The target is a GTP cyclohydrolase from Lactobacillaceae, possibly a single domain of the enzyme.

Target sequence: MFESNHARYASYGTVAALPGEMIDAVWQIIDDDLQGLFPLANLLTFKLHNNQGQTTFEYVQTDDDQEVTLRAGFDTQFGYTPELPATVLAYDDGDSQIILLPSETAEH

Starting nanobody, numbered sequentially along the chain: QVQLVESGGGLVQAGGSLRLSCAASGSIINPLKMGWYRQAPGKQRELVAAIFMGGRIKYADSVKGRFTLSRDNAKNTVYLQMNSLKPEDTAVYYCNVILAGEYWGQGTQVTVSS

This is the structural model for those sequences.
């Protein structure tokens, strides 16, 4: 899952909501920090947190009952603003990979 | 919360057909994935068929040409038409939907007798 030699995209909503360097940071966390630690699911959840004015990405993994089984924080030097999305998703369908916002794949 | 309800399973003779339905209880918009998995006793759950965001459909090699996945967006329902059923198709079939999270149905038993 999430092999870096597959096509990678960012959704229109993601491009509008995140600076490009933050989008790149999500891919770098996947490639450099998450790969090789444990098997990755097809859908990855990252929460963005205000860490004393800087952005921390929190990877959150859940089981089939929606219970959190793992949290991993990745501090950055990127400034945090309240306009940043609270959550971004990464999805791998087996052929291509996309970062998108939860609102772009909605539930009620 | 999205809840998924499967129906259409049952007992059928080899060579027969079944149509599975999966109805979502809530509204869903632009799902990343809608599809079917199956799990036979003592085996891992495996993909049977899925439709992805953008409309691409993928089938397991073992079911290509026999199974057809279709979707009714207005009713938030996905169907699996299973033709030319074989004993090795015997399994619990689970509806699966991926949105901002992953959702599973309770499963419906399909049993194919020889």
């Amino acid at each position: 899952m999430f092999e870096s030699n597959h096509a990678r995209y960012a959704s229109y909503g993601t491009v509008a909501a995140l600076p490009g360097e933050m989008i790149d940071a999500v891919w770098q966390i996947i490639d450099d920090d998450l790969q090789g630690l444990f098997p990755l699911a097809n859908l990855l959840t990252f929460k963005l947190h205000n860490n004393q004015g800087q952005t921390t990405f929190e990877y959150v993994q859940t089981d089939d009952d929606q219970e959190v089984t793992l949290r991993a924080g990745f501090d950055t030097q990127f400034g945090y603003t309240p306009e940043l999305p609270a959550t971004v998703l990464a999805y791998d369908d087996g052929d291509s990979q996309i970062i998108l916002l939860p609102s772009e794949t909605a539930e009620h | 919360q999205v809840q998924l309800v499967e129906s259409g399973g049952g007992l059928v003779q080899a060579g027969g057909s079944l149509r599975l339905s999966c109805a979502a209880s809530g509204s869903i918009i632009n799902p990343l994935k809608m599809g079917w998995y199956r799990q036979a006793p003592g085996k891992q759950r495996e993909l049977v068929a899925a439709i992805f965001m953008g409309g691409r459909i993928k089938y397991a090699d073992s079911v290509k040409g026999r199974f057809t996945l279709s979707r009714d967006n207005a009713k938030n329902t996905v169907y699996l038409q299973m033709n030319s059923l074989k004993p090795e198709d015997t399994a619990v079939y689970y509806c699966n939907v991926i949105l901002a999270g992953e959702y599973w149905g309770q499963g419906t038993q399909v049993t194919v007798s020889s």

All structures and outcomes here are computed rather than measured, with each change in binding reflecting how a structure prediction model rates that variant's interface.

The first candidate combines L32F in CDR1 with E102W in CDR3, and the predicted loss is large. In the parent, which is the best design so far and here the starting nanobody, Leu32 rests against the target's Tyr91, Leu100 and Thr105, while the backbone of Glu102 hydrogen bonds to the target's Gln66. The candidate cannot be placed reliably on the target. A rigid phenyl ring may crowd a site that suits leucine, but the bulky tryptophan could equally be responsible. Neither substitution is kept.

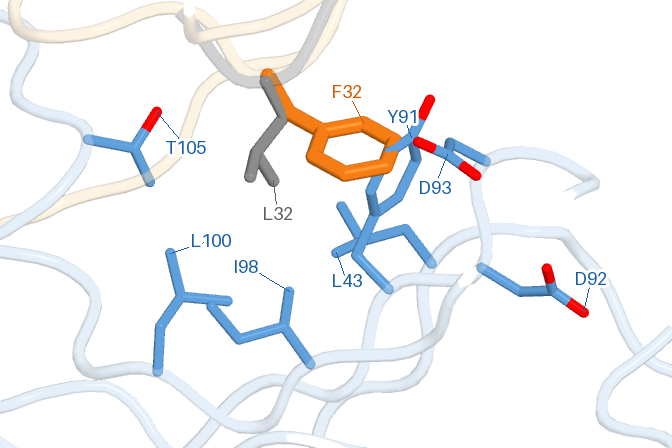
L32F laid onto the parent's pose near the target's Tyr91, Leu100 and Thr105, with the old side chain in gray, the new one in orange and target residues in blue. In every panel, a dashed line is a polar contact in that particular model; some don't hold up in repeat predictions, and the text doesn't count them.

With I29F alone, in CDR1, the modelled interaction gets weaker. The binder's Ile29 forms a main-chain hydrogen bond with the backbone of Ala106, near the end of the target chain. Phenylalanine could in principle make the same bond, so the contacts do not explain the result, and the candidate's pose is too uncertain to show what changes. The parent stands.

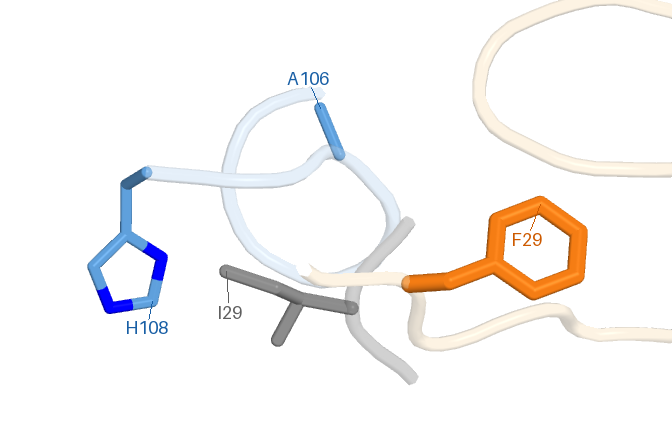
I29F beside the target's Ala106 and His108.

Pairing I28V with I29F also ranks worse than the parent. The binder's Ile28 only grazes the target's Ala106, so shortening it to valine gives up little direct contact. There is again no dependable pose, and the smaller neighbor evidently does not make up for the phenylalanine. Both substitutions are dropped.

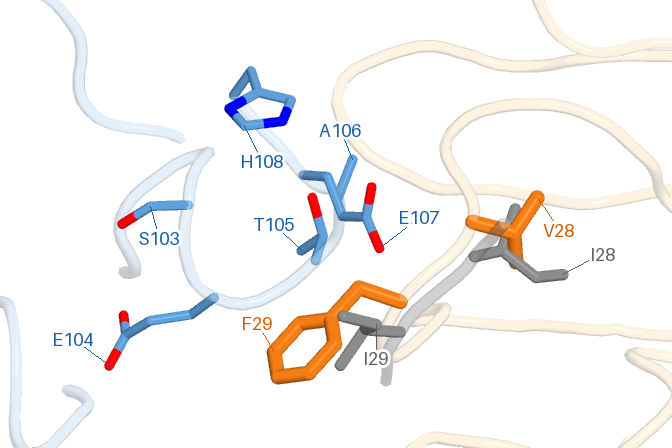
I28V and I29F alongside the target's Ser103 to His108.

A candidate carrying I29L and E102Q is expected to be a weaker binder. Both changes are conservative: leucine moves the branch point of the side chain, and glutamine keeps the shape of glutamate without its charge. The parent's bonds from these positions, to the target's Ala106 and Gln66, use the binder's backbone and offer no obvious reason for the loss. The binding mode is unresolved, and the pair is set aside.

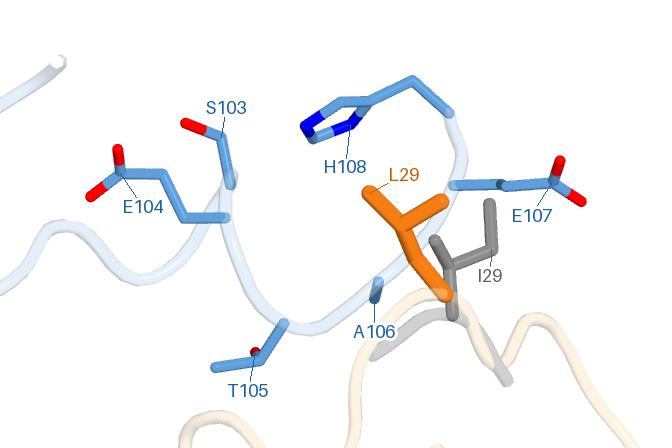
I29L next to the target's Ser103 to His108.

R56D in CDR2 together with L99G in CDR3 is computed to be strongly unfavorable. The parent's Arg56 forms salt bridges with the target's Asp93 and Asp95, and its Leu99 lies against the target's Thr105. Aspartate would bring a negative charge to an already acidic loop, while glycine removes a nonpolar side chain and makes CDR3 more flexible. Either could account for the lack of a credible pose, and neither is retained.

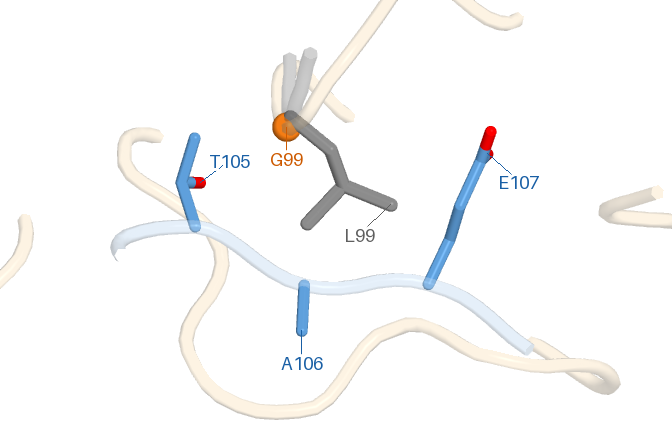
L99G laid onto the parent's pose, with the target's Thr105, Ala106 and Glu107.

On its own, E102Q gives a predicted loss. The parent's hydrogen bond to the target's Gln66 comes from the main chain at this position and should not require a charged side chain. With the candidate's placement in doubt, the contacts leave the loss unexplained. The starting nanobody remains the parent.

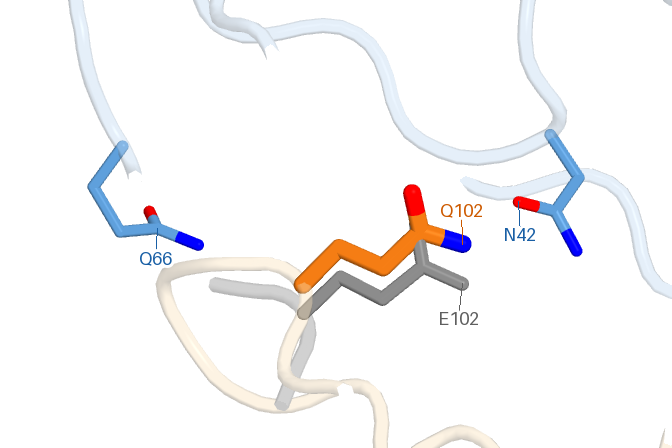
E102Q near the target's Asn42 and Gln66.

The combination of R56K and L99V ranks far worse, although it preserves both the positive charge and the nonpolar character. Lysine lacks the broad guanidinium group with which the binder's Arg56 engages the target's Asp93 and Asp95, and valine may be too short to reach the target's Thr105 as leucine does. No convincing complex emerges. Exact shape probably matters at one or both positions, but the two effects cannot be separated, and the candidate is discarded.

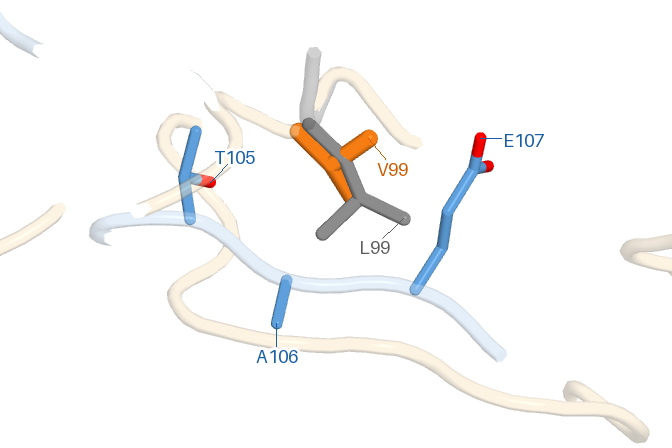
L99V superimposed on the parent's pose beside the target's Thr105, Ala106 and Glu107.

I29H with the CDR2 substitution M53A makes the modelled interaction much weaker. Histidine puts a polar ring on the residue that pairs with the backbone of the target's Ala106. Alanine removes most of the binder's Met53, which lightly brushes the target's Leu100, Glu104 and Thr105. Such slight contacts could still help to seat the loops, but without a trustworthy pose the loss cannot be assigned to either change. The parent is unchanged.

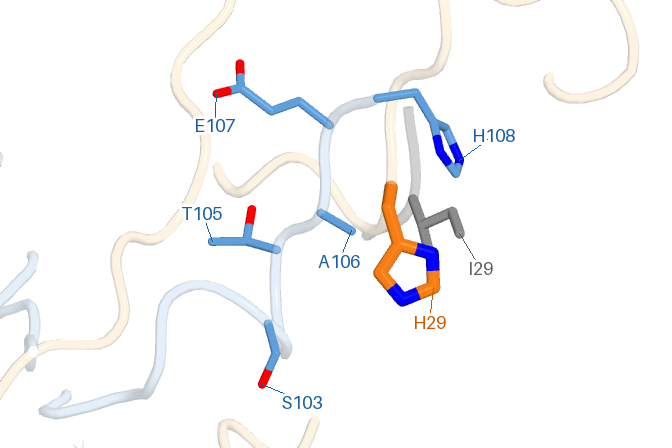
I29H laid onto the parent's pose near the target's Thr105 to His108.

Combining K33Q in CDR1 with E102Q produces a predicted gain. The parent's Lys33 makes only marginal contact with the target's Tyr91, whereas Gln33 hydrogen bonds to both Tyr91 and Asn42. An amide can donate and accept hydrogen bonds, which plausibly suits these neutral polar partners better than a charged amine does. Gln102 keeps the backbone bond to the target's Gln66.

Elsewhere, the binder's framework residues Arg45 and Trp104 gain a salt bridge and a hydrogen bond, respectively, to the target's Asp64. Its Ile29 now leans on the target's Glu107, while Leu99 loses its packing against the target's Thr105. Since E102Q alone is unfavorable, the gain depends on K33Q, though whether K33Q would suffice alone is untested. Both substitutions pass into the new parent.

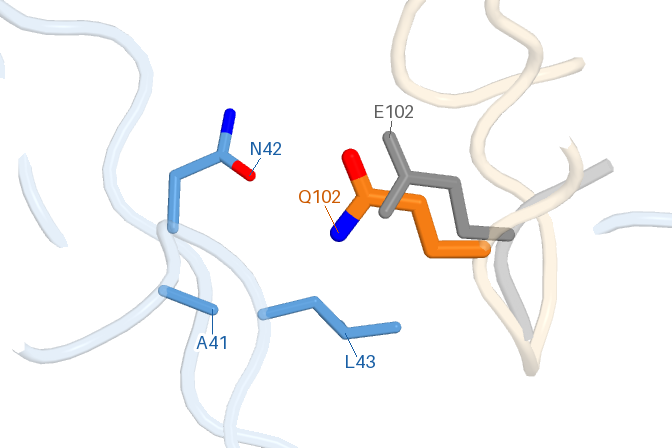
E102Q with the target's Ala41, Asn42 and Leu43.

Adding G101Q in CDR3 is computed to be favorable. Glycine at this position has only a glancing contact with the target's Leu43, and the new glutamine side chain lies against the target's Gln66. The likely benefit is added contact surface, in a place where a long polar side chain can remain partly in water. This candidate becomes the parent.

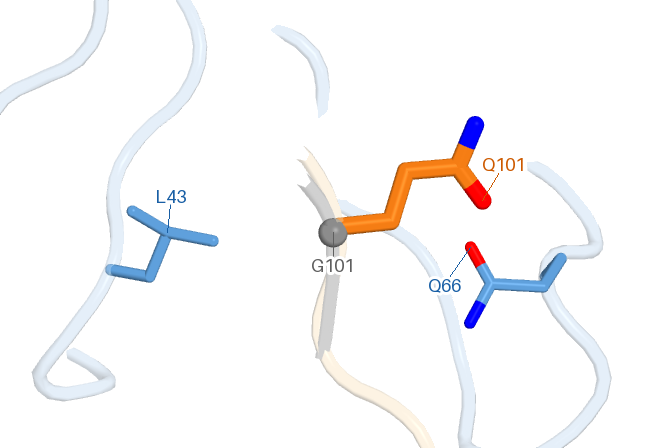
G101Q near the target's Leu43 and Gln66.

In this background, I29F leaves predicted binding about the same. The binder's Ile29 packs against the target's Glu107, and Phe29 packs against His108 instead, apparently an even exchange. The same substitution is unfavorable in the starting nanobody, which suggests that its effect depends on how well the rest of the interface is held. With nothing gained, isoleucine stays.

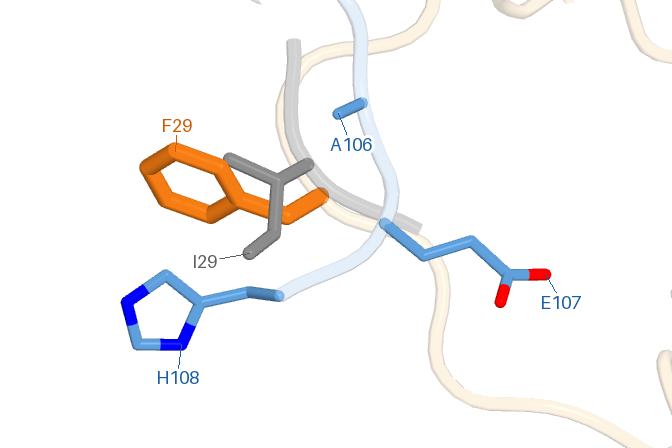
I29F alongside the target's Ala106, Glu107 and His108.

F52Y in CDR2 and L99W in CDR3 together bring a large predicted loss. The parent's Phe52 sits against the target's Asp93, and its Leu99 lies loosely among the target's Leu43, Leu89 and Thr105. Tryptophan may be far too large for that space, or the added hydroxyl of tyrosine may fit poorly beside the acidic loop. The model finds no reliable arrangement that would distinguish these possibilities, and neither change is carried forward.

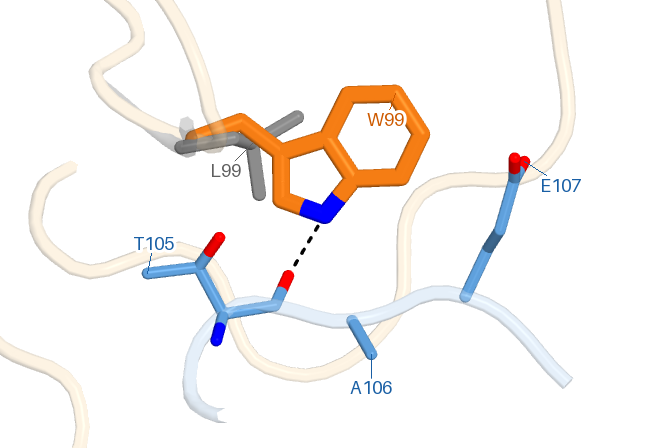
L99W overlaid on the parent's pose, with the target's Thr105, Ala106 and Glu107.

With I98V in CDR3, the modelled interaction gets stronger. Valine is one carbon smaller than isoleucine, yet it packs against the same target residues, Leu43 and Tyr91. The differences appear further along the binder's loop: Gln101 gains a hydrogen bond to the target's Gln66, Tyr103 settles against that same residue, and Gln102 meets the target's Leu43. A reasonable inference is that the smaller side chain lets CDR3 sit closer while preserving its hydrophobic contact. Val98 is adopted.

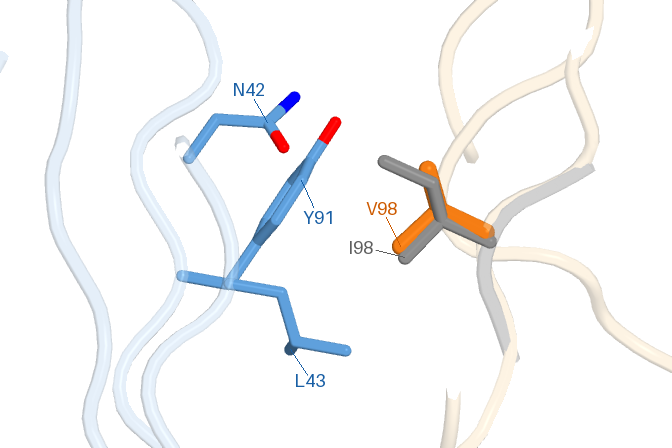
I98V with the target's Asn42, Leu43 and Tyr91.

A candidate with Q101R and Y103I, both in CDR3, ranks better than this parent. Arg101 gives up the glutamine's hydrogen bond to the target's Gln66, but still lies against it and forms a salt bridge with the target's Glu107. Ile103 loses the tyrosine's packing on Gln66 and its hydrogen bond to Glu107, and now only skims the latter. In effect, arginine takes over as the partner of the acidic side chain, a role that suits its length and charge.

The binder's Leu99 also regains its contact with the target's Thr105, and Ala100 forms a backbone-to-backbone hydrogen bond with that threonine. Arg56 packs against the target's Asp95, while Gln102 loses its packing on the target's Leu43. The salt bridge is a plausible source of the gain, but neither substitution is tested alone. Both enter the new parent.

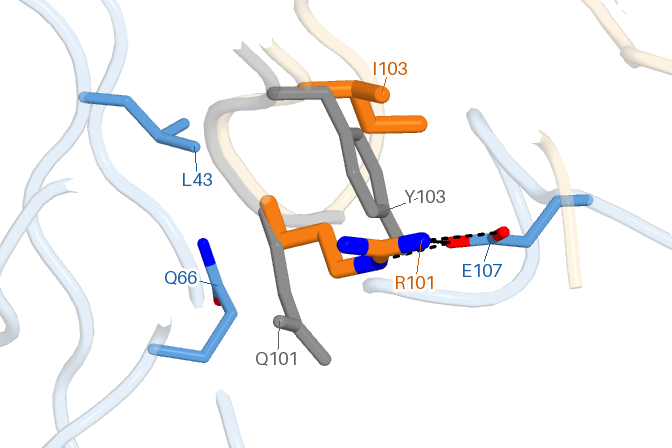
Q101R and Y103I near the target's Leu43, Gln66 and Glu107.

G26Q, at the start of CDR1, is computed to be unfavorable. The binder's Gly26 just reaches the target's His108, and glutamine makes no lasting contact with the target. Glycine can adopt backbone angles that are difficult for other residues, so the cost may lie in the shape of the loop. The substitution is not kept.

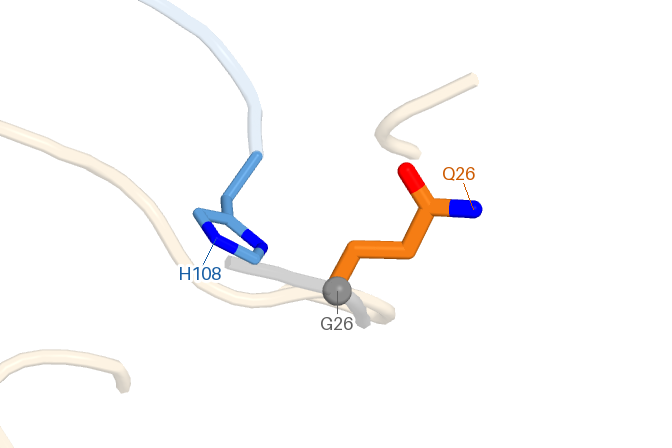
G26Q beside the target's His108.

One position along, S27H makes essentially no difference to the ranking. Serine and histidine both pack against the target's His108 and form the same main-chain hydrogen bond with it. The interaction seems to rest mainly on the backbone, with little to be gained from a ring. The parent keeps Ser27.

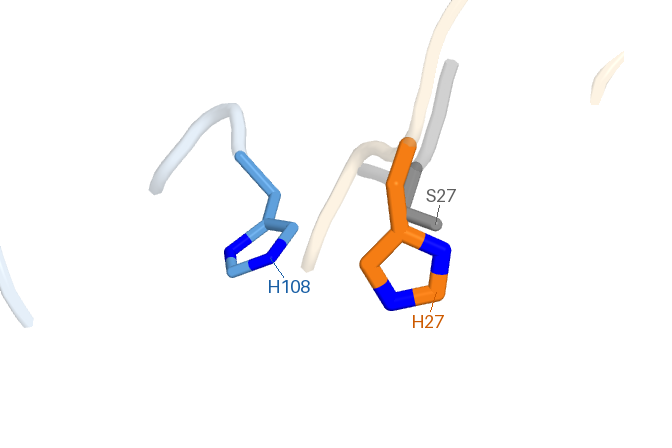
S27H next to the target's His108.

The G26L candidate is expected to be a weaker binder. Leucine, like the glycine it replaces, has only a faint contact with the target's His108. A polar and a nonpolar side chain both giving losses here supports the idea that the loop depends on glycine's backbone freedom, although the contacts do not demonstrate this. Gly26 remains.

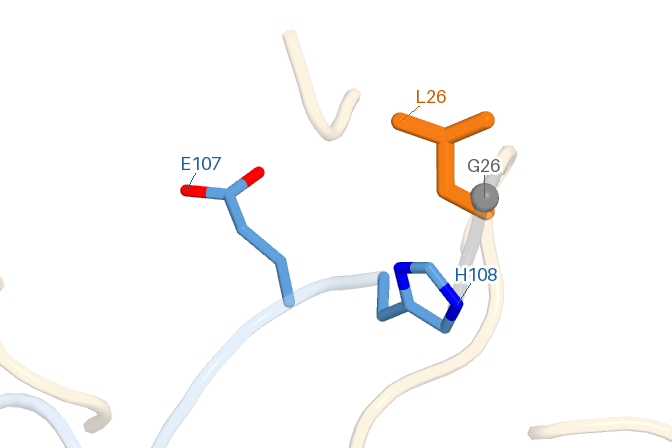
G26L near the target's Glu107 and His108.

Q33G weakens the modelled interaction. Removing the binder's glutamine side chain abolishes its hydrogen bonds to the target's Asn42 and Tyr91, leaving only a slight contact with the tyrosine. The neighboring Leu32 also loses a backbone hydrogen bond to that tyrosine. Since glycine is unfavorable too, the benefit of Gln33 over lysine probably comes from the bonds its amide makes, and not merely from removing a charge. Glutamine is retained.

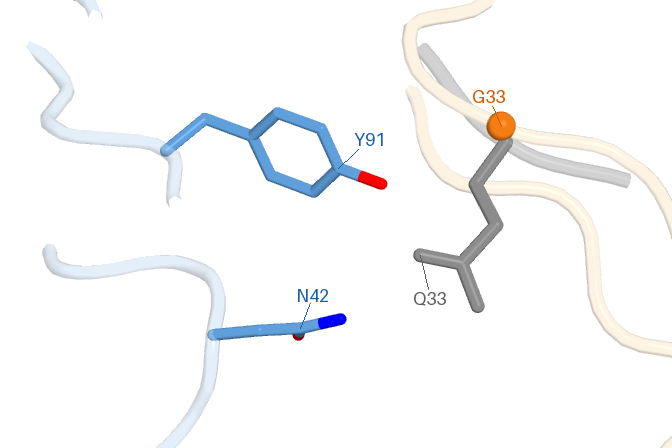
Q33G with the target's Asn42 and Tyr91.

The best design overall is the parent established by Q101R and Y103I. It differs from the starting nanobody by K33Q, I98V, G101R, E102Q and Y103I, ranks far better, and has a confidently predicted interface.

Final sequence: QVQLVESGGGLVQAGGSLRLSCAASGSIINPLQMGWYRQAPGKQRELVAAIFMGGRIKYADSVKGRFTLSRDNAKNTVYLQMNSLKPEDTAVYYCNVVLARQIWGQGTQVTVSS

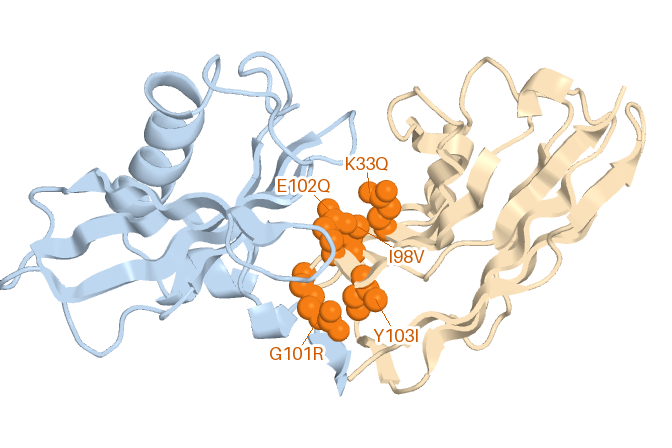
The whole final complex, with the target in pale blue, the binder in pale orange and the side chains that differ from the start as orange spheres.

For this target, the predictions favor a compact hydrophobic center with specific polar contacts around it. The binder's Leu32 and Val98 cover the target's Tyr91 and, between them, Leu43, Leu100 and Thr105, while its Leu99 lies on the target's Thr105 and Ala106. Modest aliphatic side chains suit this region, with valine preferred to isoleucine at binder position 98. Position 33 favors an amide that bonds to the target's Asn42 and Tyr91, and Gln102, favorable only in its company, also reaches Asn42.

The target's acidic residues are met by arginines in the model: binder Arg56 pairs with Asp93 and Asp95, Arg45 with Asp64, and Arg101 with Glu107. The end of the target chain, from Thr105 to His108, is held largely through the backbone of binder residues 27, 29, 30 and 100, and larger side chains at 27 or 29 bring no predicted benefit. The predictions argue against replacing Gly26 or stripping the side chain from position 33. They also counsel against enlarging Leu32, resizing Leu99 or altering Phe52 or Arg56, although that evidence comes only from paired substitutions.